This site poses two chemical demands at once. The target is a PIN domain-containing protein from Moraxella nonliquefaciens, and PIN domains are commonly nucleases that cut RNA. The patch in question mixes lysines, which carry positive charge, with an exposed tryptophan and several greasy neighbors. A binder therefore has to offer acids for the lysines and nonpolar surface for the tryptophan, side by side. The binder here is a nanobody, a single antibody domain that reaches its target mainly through three loops, CDR1 to CDR3.

Every structure and every binding effect below is inferred by computation; none was observed in an experiment.

Target sequence: MYLLDTHIVIWLAQEPQKLNERLKALPLNKSIKVYFSTVNLWEVTIKKALGKADFDIDVKLLYQHLIENWYVQLPVLSRHCLLVQNLPLYHKDPFDKLIIAQTMSENFTLITKDTIISQYPNLKLF
Starting nanobody: DVQLQESGGGLVQAGGSLRLSCAASGSTISDYNVGWWRQAPGKEREFVARIFVDGDTELADSVKGRFTISIDSAENTLALQMNRLKPEDTAVYYCFAFDGKGYWGQGTQVTVSS

A model of the two together, with the target as the first chain:
């Protein structure tokens, strides 16, 4: 099972040509679920409100696009939040930390372009 | 490809129930990720409920506890049981199937009067 980071979520909706064809084919395999986090949606909302986004996307349309393309929503649970305290301090961005914690907690494989991620010892990467 | 045909829509009073059905042809419906979307006039189409190929289900928060989604493999149909209907549930309801490509039905009107 896979979890998307926020940049991948945005590229799926707006710039799918930037993504690996293997990644775009994952939802076509009916035995595979590809998740997005509610944190992905929250990060987009916060970064746009602060004027820090390098993307211009309607979060409601992003959500509908993900559901219509059969991505699965992963809500934030207490076990995800609690696991954040055990993570090494490689990332300072709270959104990235929580997404990593969700990935580890659920034993998913993270889909990301972030190279710092390889430093996490128990994190599966796509 | 799969063809989808909705039925069971109509007029019902608030608090009432309806059961929508979606007949699939050309393919076996349980081989698809299938679900229901709805669109009220002047609004964006919105998710209602879905079933994954592995049998897992998801419902929108607005219908959770009131709606139930199911597949009848023998009849090759997808069903939506709608209980305790509200005027806000008034919309055209669409059956949707997904295998990497989306297939929509034509829709069935549900009208909930107060």
């Amino acid at each position: 099972m896979y979890l998307l980071d926020t940049h991948i979520v945005i590229w799926l909706a707006q710039e799918p040509q930037k993504l690996n064809e293997r990644l775009k084919a994952l939802p076509l395999n009916k035995s595979i679920k590809v998740y997005f986090s509610t944190v992905n949606l929250w990060e987009v909302t916060i970064k746009k409100a602060l004027g820090k986004a390098d993307f211009d996307i309607d979060v409601k349309l992003l959500y509908q696009h993900l559901i219509e393309n059969w991505y699965v929503q992963l809500p934030v649970l207490s076990r995800h939040c609690l696991l954040v305290q055990n993570l090494p301090l490689y990332h300072k961005d709270p959104f990235d930390k929580l997404i990593i914690a969700q990935t580890m907690s659920e034993n998913f494989t993270l889909i990301t372009k972030d190279t710092i991620i390889s430093q996490y010892p128990n994190l599966k990467l796509f | 490809d799969v063809q989808l045909q909705e039925s069971g829509g109509g007029l019902v009073q608030a608090g009432g129930s309806l059961r929508l059905s979606c007949a699939a042809s050309g393919s076996t419906i349980s081989d698809y990720n299938v679900g229901w979307w709805r669109q009220a006039p002047g609004k964006e189409r919105e998710f209602v409920a879905r079933i994954f190929v592995d049998g897992d289900t998801e419902l929108a928060d607005s219908v959770k506890g009131r709606f139930t989604i199911s597949i009848d493999s023998a009849e090759n149909t997808l069903a939506l049981q709608m209980n305790r209907l509200k005027p806000e549930d008034t919309a055209v309801y669409y059956c949707f199937a997904f295998d990497g490509k989306g297939y929509w039905g034509q829709g069935t009107q549900v009208t909930v009067s107060s």

Residues are numbered sequentially along each chain as shown. In the starting model, binder Phe52 in CDR2 packed against the target's Lys33, Trp70 and Val72, while binder Asp54 and Asp56 formed salt bridges with Lys33. Binder Arg50 packed on the target's Ile67 and Trp70, and its side chain hydrogen-bonded to the backbone of Ile67 and Tyr71. From CDR1, binder Asn33 hydrogen-bonded to Trp70 and packed on it. From CDR3, binder Phe96 and Phe98 covered the same tryptophan. This design was the first running best.

## Mutant 1: V53L/D56E/D99E

This mutant combined V53L and D56E in CDR2 with D99E in CDR3, and it ranked worse than the running best, which was kept. Val53 had packed on the target's Lys30, Asp56 had paired with its Lys33, and Asp99 had sat near Leu28 and Lys30. The model settled on no reliable pose for the mutant. All three substitutions lengthened a side chain while preserving its character, so added size may have disturbed the fit.

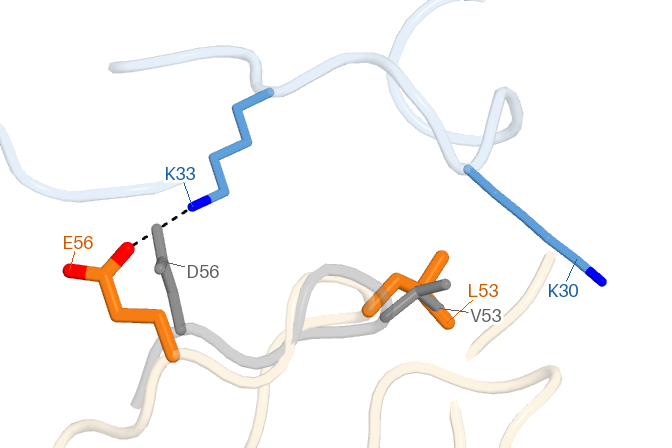
V53L and D56E beside the target's Lys30 and Lys33; in all close-ups the old side chain is gray, the new one orange and the target's residues blue. Only one of the repeated predictions is pictured each time, with dashes for its possible hydrogen bonds; only those that persist from model to model count as bonds in the text.

## Mutant 2: G35E/V53F

G35E in CDR1 and V53F in CDR2 were made together, and the mutant came out far behind in the prediction. The running best did not change. Gly35 had lain close to the target's Trp70 without really packing on it, and Val53 had rested on Lys30. No dependable pose emerged. Both new side chains are much larger, and Glu35 would also bring charge near an aromatic ring; either could be responsible.

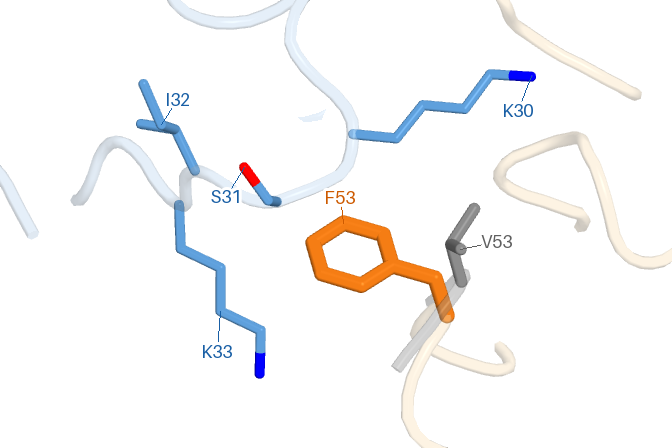
V53F, laid onto the earlier design's pose, with the target's Lys30, Ser31, Ile32 and Lys33.

## Mutant 3: Y32F/F52L

Y32F in CDR1 was paired with F52L in CDR2, and the mutant was predicted to bind far more weakly than the running best, which stayed in place. Tyr32 had made only slight contact with the target's Lys30, whereas Phe52 had packed on Lys33, Trp70 and Val72. The mutant's pose was too uncertain to read. Leucine is greasy but not aromatic, so the loss of the ring at 52 is a plausible cause, though the pair was not separated.

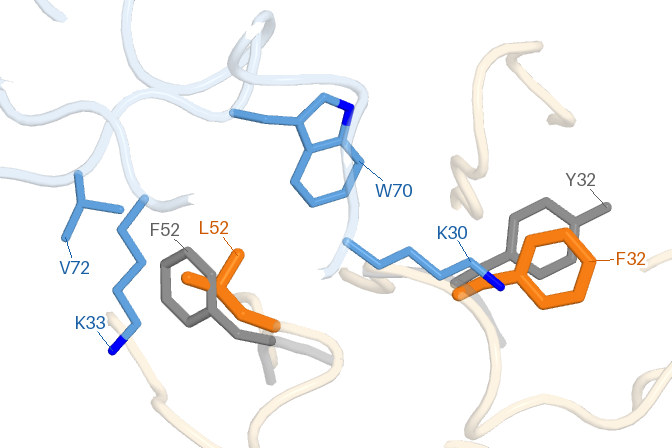
Y32F and F52L, with the target's Lys30, Lys33, Trp70 and Val72.

## Mutant 4: D31E/V34L/F52M

With D31E and V34L in CDR1 and F52M in CDR2, the mutant ranked worse, and the running best carried on unchanged. Asp31 had hydrogen-bonded to the target's Lys30 through its own backbone, Val34 had lain near Trp70, and Phe52 had packed on Lys33, Trp70 and Val72. The model gave no trustworthy arrangement. Methionine, like leucine, is nonpolar without being aromatic, which may again have cost contact at 52.

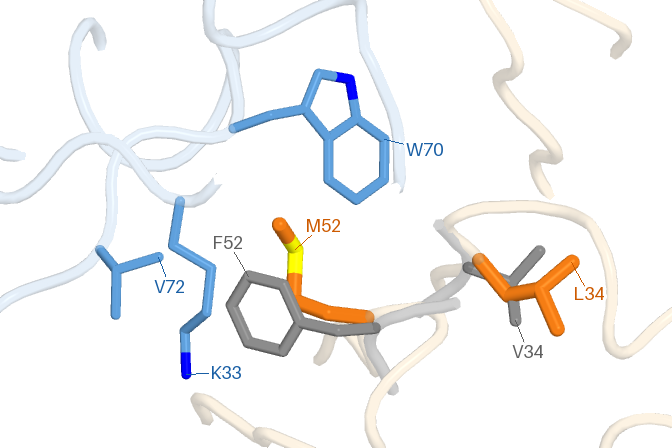
V34L and F52M, with the target's Lys33, Trp70 and Val72.

## Mutant 5: F52T/D56T

Two CDR2 substitutions, F52T and D56T, put the mutant far behind the running best in the prediction, so neither was kept. Phe52 had supplied the packing on the target's Lys33, Trp70 and Val72, and Asp56 a salt bridge with Lys33. Threonine is small and uncharged, so it could replace neither the ring nor the acid. The pose was left unresolved, and the two losses cannot be weighed separately.

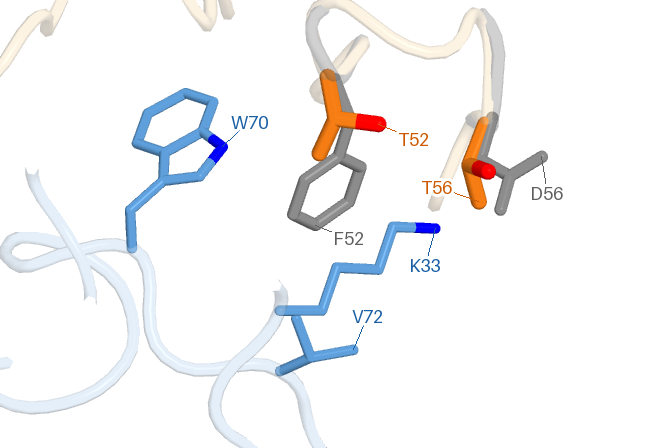
F52T and D56T, laid onto the earlier design's pose, with the target's Lys33, Trp70 and Val72.

## Mutant 6: R50W/E58Y

R50W and E58Y, both in CDR2, gave a mutant that ranked far worse; the running best held. Arg50 had packed on the target's Ile67 and Trp70 while its side chain hydrogen-bonded to the backbone of Ile67 and Tyr71. Glu58 had only skirted Val72 and Gln73. No clear pose was found. Tryptophan offers nonpolar surface but not arginine's charge or its several hydrogen bonds, a likely handicap at 50.

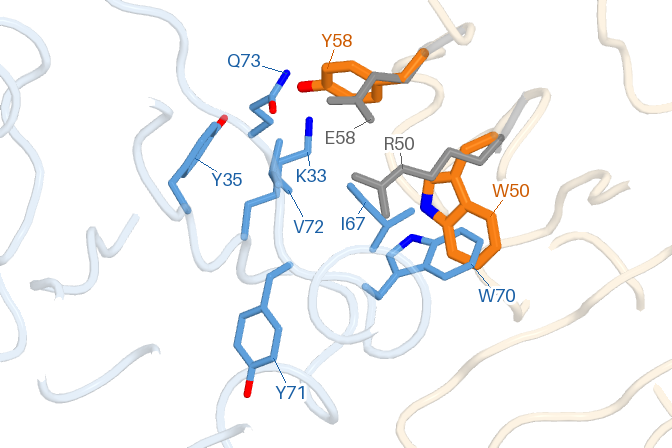
R50W and E58Y, laid onto the earlier design's pose, with target residues including Ile67, Trp70, Tyr71 and Val72.

## Mutant 7: G35E/F96A

The mutant carrying G35E in CDR1 and F96A in CDR3 was predicted to lose much of the binding, and the running best stood. Both positions faced the target's Trp70: Gly35 lightly, Phe96 by packing on it. The prediction offered no firm pose. Alanine removes nearly all of the nonpolar surface at 96, while Glu35 adds bulk and charge, so both changes are suspects.

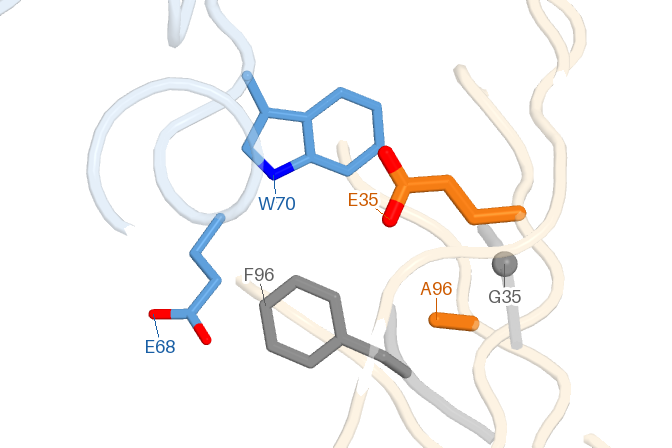
G35E and F96A, with the target's Glu68 and Trp70.

## Mutant 8: V34P/D54E/F98L

V34P in CDR1, D54E in CDR2 and F98L in CDR3 came together in a mutant that fell far behind in the prediction. It was set aside. Val34 had sat near the target's Trp70, Asp54 had paired with Lys33, and Phe98 had packed on Asn69 and Trp70. With no settled pose, the contacts do not show which change mattered. Proline, which restricts the backbone, is one possible culprit.

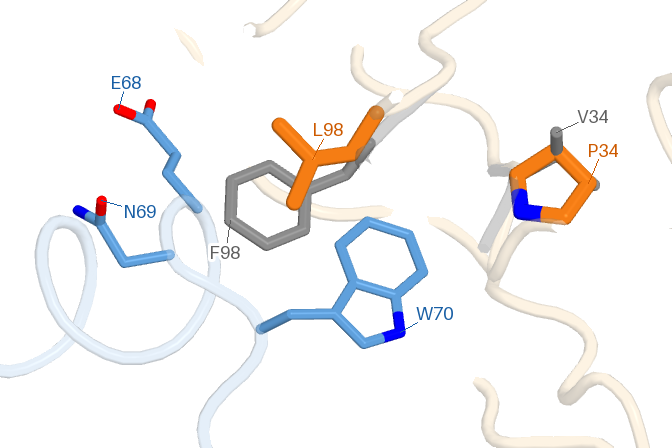
V34P and F98L, laid onto the earlier design's pose, with the target's Glu68, Asn69 and Trp70.

## Mutant 9: D99G/G100L

In CDR3, D99G and G100L swapped an acid for glycine and a glycine for leucine, and the mutant ranked far worse. The running best remained. Asp99 had come near the target's Leu28 and Lys30, and Gly100 near Leu28, neither firmly. No convincing pose followed. Glycine is flexible and leucine bulky, so the loop may have lost its shape, but the earlier light contacts hardly account for so large a drop.

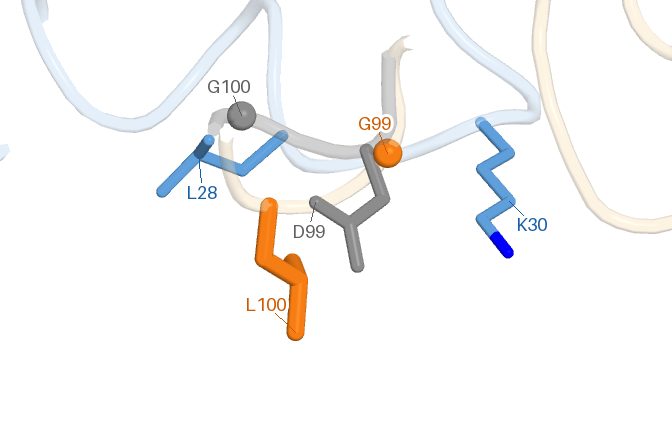
D99G and G100L, laid onto the earlier design's pose, with the target's Leu28 and Lys30.

## Mutant 10: N33D/F52L

N33D in CDR1 joined F52L in CDR2, and this mutant too was predicted to bind far more weakly; the running best was retained. Asn33 had hydrogen-bonded to the target's Trp70 and packed on it, and Phe52 had covered Lys33, Trp70 and Val72. The model reached no stable answer on the pose. F52L had now appeared in two mutants that ranked far worse, each time with a partner, which keeps suspicion on the lost ring without proving it.

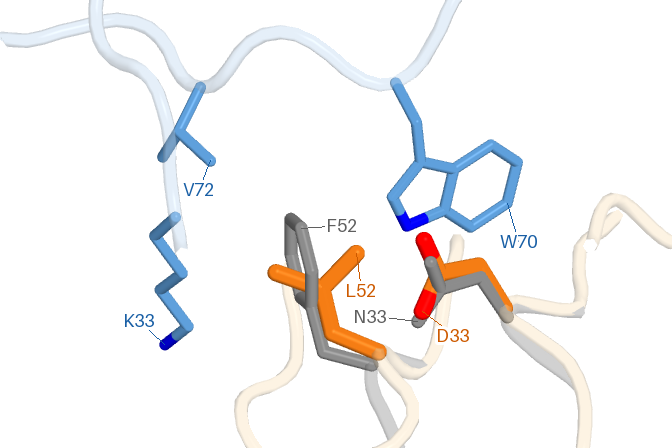
N33D and F52L, laid onto the earlier design's pose, with the target's Lys33, Trp70 and Val72.

## Mutant 11: N33R/F98L

N33R in CDR1 and F98L in CDR3 produced a mutant that ranked far better, and it became the running best. Asn33 had bonded to and packed on the target's Trp70. Arg33 still packed there, also packed on Lys30, and its side chain hydrogen-bonded to the backbone of Pro27. Leu98 kept the packing on Asn69 and Trp70. Elsewhere, binder Phe96 now packed on Glu68, Asp99 formed a salt bridge with Lys30, and Phe47's backbone bonded to Gln64. Arginine's longer reach probably helped, but the two substitutions were not tested apart.

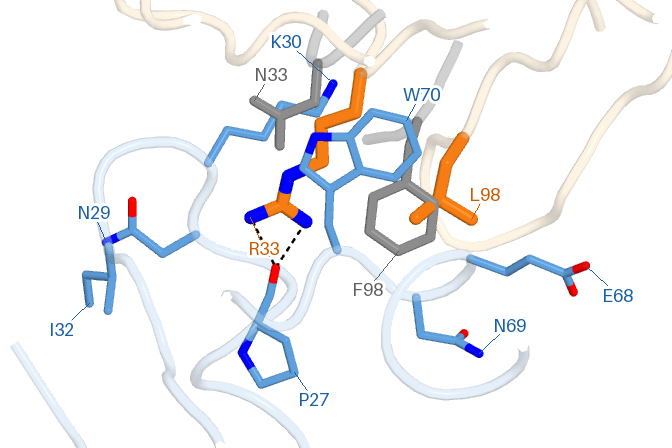
N33R and F98L, with target residues including Pro27, Asn29, Lys30, Asn69 and Trp70.

## Mutant 12: F52N/D54S

F52N and D54S, both in CDR2, sent the mutant far down the ranking, and the new running best was untouched. Phe52 had packed on the target's Lys33, Trp70 and Val72, and Asp54 had formed a salt bridge with Lys33. The pose could not be trusted. Asparagine is polar and serine uncharged, so greasy contact and charge pairing were both probably lost.

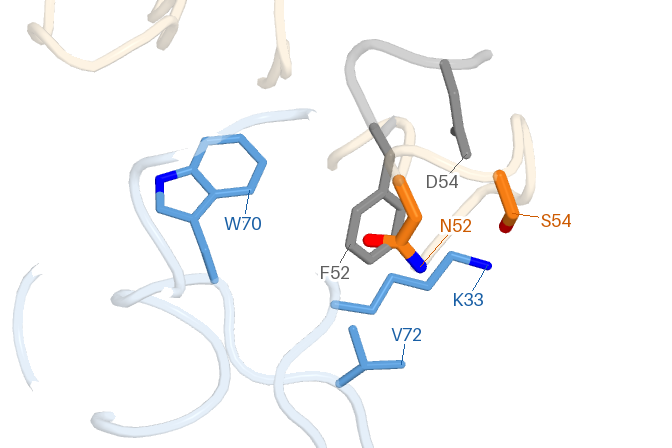
F52N and D54S, with the target's Lys33, Trp70 and Val72.

## Mutant 13: Y32F/G55D/D99S

Y32F in CDR1, G55D in CDR2 and D99S in CDR3 gave a mutant that came out ahead in the prediction, and it became the running best. Phe32 stayed lightly placed near the target's Lys30, Asp55 made no steady contact, and Ser99 gave up the salt bridge with Lys30. The binder's Asp54 salt bridge with Lys33 and the backbone bonds of Asp31 and Phe47 also went. In exchange, Ser30's backbone bonded to Lys30, Arg33's side chain to the backbone of Asn29, and Glu44 to Gln64. This trade does not plainly explain the gain.

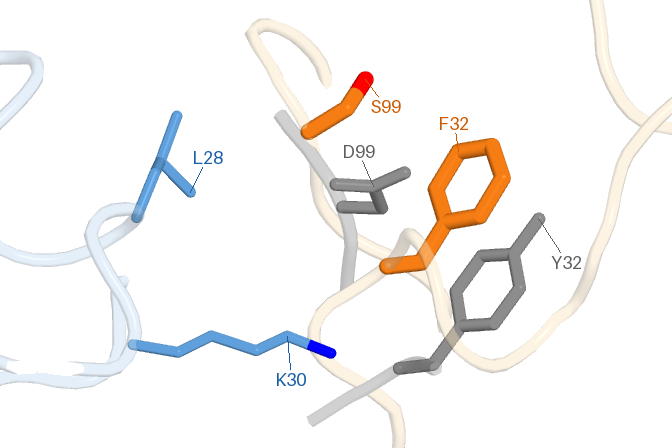
Y32F and D99S, with the target's Leu28 and Lys30.

## Mutant 14: D55G/L98F/S99D

D55G in CDR2 with L98F and S99D in CDR3 restored three earlier residues, and the mutant ranked worse, so the running best stayed. Leu98 had packed on the target's Leu28, Asn69 and Trp70; Phe98 kept only the last two. Binder Trp37 also stopped packing on Trp70. Yet the Asp54 salt bridge with Lys33 returned, as did the backbone bonds of Asp31 and Phe47. Less nonpolar contact may have outweighed those polar gains.

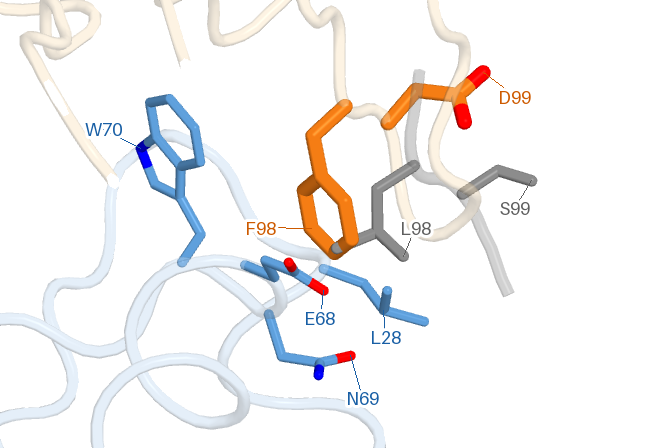
L98F and S99D, with the target's Leu28, Glu68, Asn69 and Trp70.

## Mutant 15: F32G/R50N

F32G in CDR1 and R50N in CDR2 left the mutant far behind in the prediction, and the running best was kept. Phe32 had touched the target's Lys30 only lightly, while Arg50 had packed on Ile67 and Trp70 and bonded to the backbone of Ile67 and Tyr71. No reliable pose came back. Asparagine is polar but shorter and uncharged, so it probably could not replace arginine's contacts.

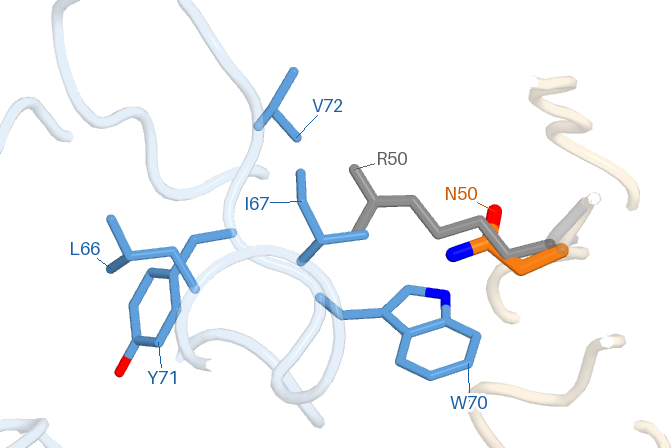
R50N, laid onto the earlier design's pose, with target residues including Ile67, Trp70 and Tyr71.

## Mutant 16: F32M/G35E

The CDR1 pair F32M and G35E was predicted to weaken binding greatly, and the running best did not move. Phe32 had lain near the target's Lys30 and Gly35 near Trp70, both with slight contact. The pose was again unclear. Glu35 had now featured in three mutants that ranked far worse, always in company, which fits a position with little room for a large, charged side chain.

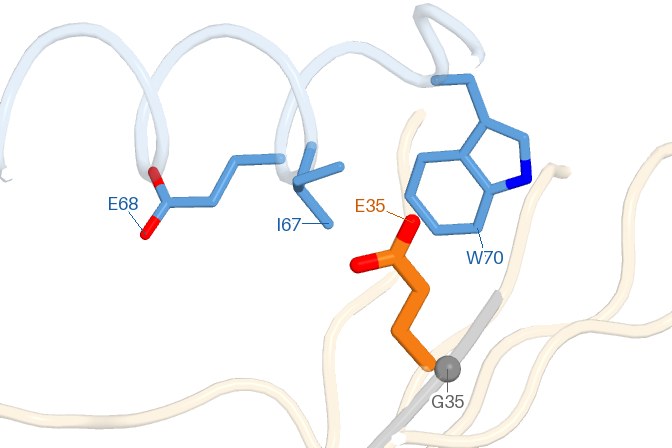
G35E, laid onto the earlier design's pose, with the target's Ile67, Glu68 and Trp70.

## Mutant 17: V53T/S99R

V53T in CDR2 and S99R in CDR3 left the predicted ranking about level, and the running best was not replaced. Val53 had packed on the target's Lys30; Thr53 made lighter contact with it. Ser99 had come near Leu28, but Arg99 held no steady contact. Threonine is close to valine in size, which may be why the change at 53 was tolerated.

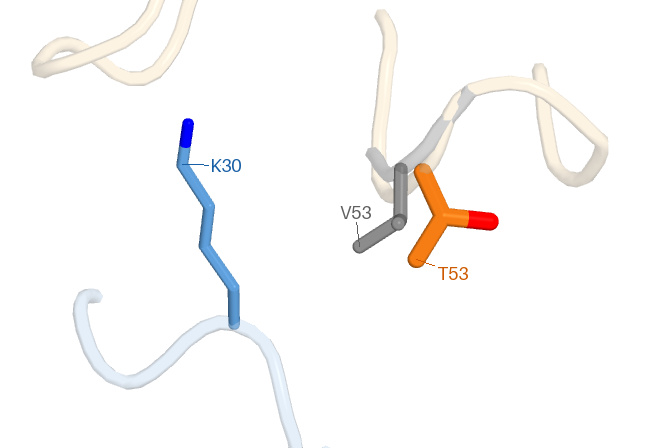
V53T, with the target's Lys30.

## Mutant 18: R33I/S99Y

R33I in CDR1 and S99Y in CDR3 made a mutant that ranked far worse, leaving the running best in place. Arg33 had packed on the target's Lys30 and Trp70, and its side chain had hydrogen-bonded to the backbone of Pro27 and Asn29. Ser99 had only approached Leu28. The model found no secure pose. Isoleucine cannot make arginine's side-chain hydrogen bonds, a probable cost, though Tyr99's bulk may have contributed.

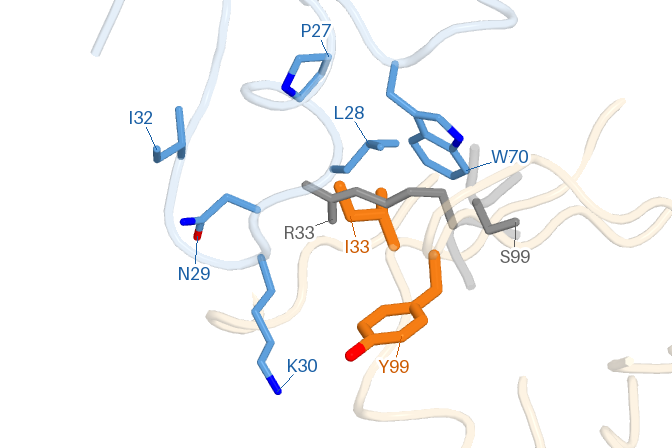
R33I and S99Y, with target residues including Pro27, Leu28, Asn29, Lys30 and Trp70.

## Mutant 19: F32Q/F96R

F32Q in CDR1 and F96R in CDR3 put the mutant far behind in the prediction, and the running best was retained. Phe96 had packed on the target's Glu68 and Trp70, but Arg96 made only glancing contact with them, and Gln32 lost its touch on Lys30. Backbone bonds from binder Ser30 and Ile51 disappeared, as did Glu44's bond to Gln64. Arg33 gained bonds to the backbone of Lys30 and Ile32, and Asp54 paired with Lys33 again. Those polar gains apparently did not make up for the lost aromatic packing.

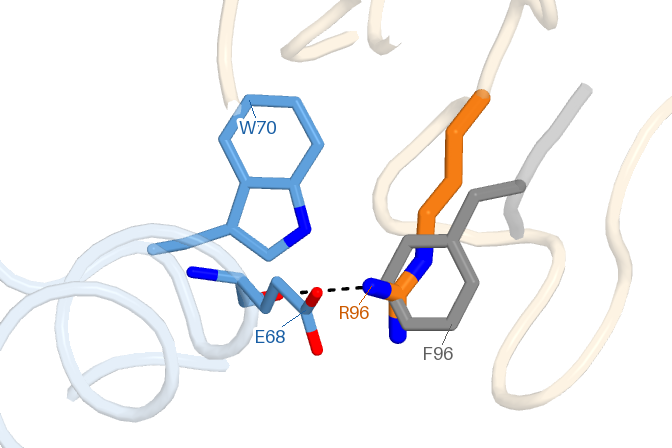
F96R, with the target's Glu68 and Trp70.

## The best design and what this target wants

The overall best was mutant 13, which carries Y32F, N33R, G55D, F98L and D99S relative to the start and was predicted to bind far better than it.

Best design: DVQLQESGGGLVQAGGSLRLSCAASGSTISDFRVGWWRQAPGKEREFVARIFVDDDTELADSVKGRFTISIDSAENTLALQMNRLKPEDTAVYYCFALSGKGYWGQGTQVTVSS

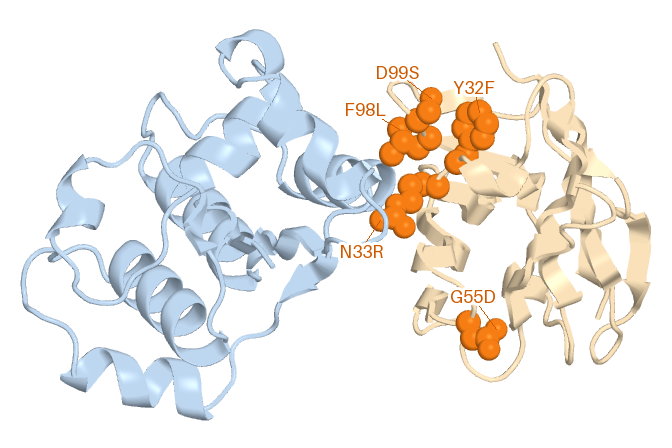
The whole complex, with the target pale blue, the binder pale orange and the side chains that differ from the start shown as orange spheres.

The predictions favor a binder that surrounds the target's Trp70 with nonpolar surface and reaches the nearby backbone with arginines. Position 52 calls for phenylalanine: leucine, methionine, threonine and asparagine all ranked worse there, though always alongside other changes. Phenylalanine is also favored at 96, where alanine and arginine both accompanied large losses. At 98, leucine sits in the best design, but it also appeared in a mutant that ranked far worse, so its own value is unsettled.

Arginine is favored at 50 and at 33, where it combines packing with side-chain hydrogen bonds to the target's backbone. Aspartate at 56 suits Lys33; glutamate and threonine there both came in mutants that ranked worse. The Asp54 salt bridge seems less essential, since the best design lacks it.

Position 53 appears to accept a small side chain, valine or threonine, while leucine and phenylalanine appeared only in mutants that lost ground. Position 35 is best left as glycine. At 99, serine and arginine ranked about level in the one comparison available, so that position remains open. What the predictions advise against is polar or shortened side chains where Trp70 needs cover, and bulk or charge at 35. Because the substitutions were made in groups, each of these lessons is a lead for testing one change at a time.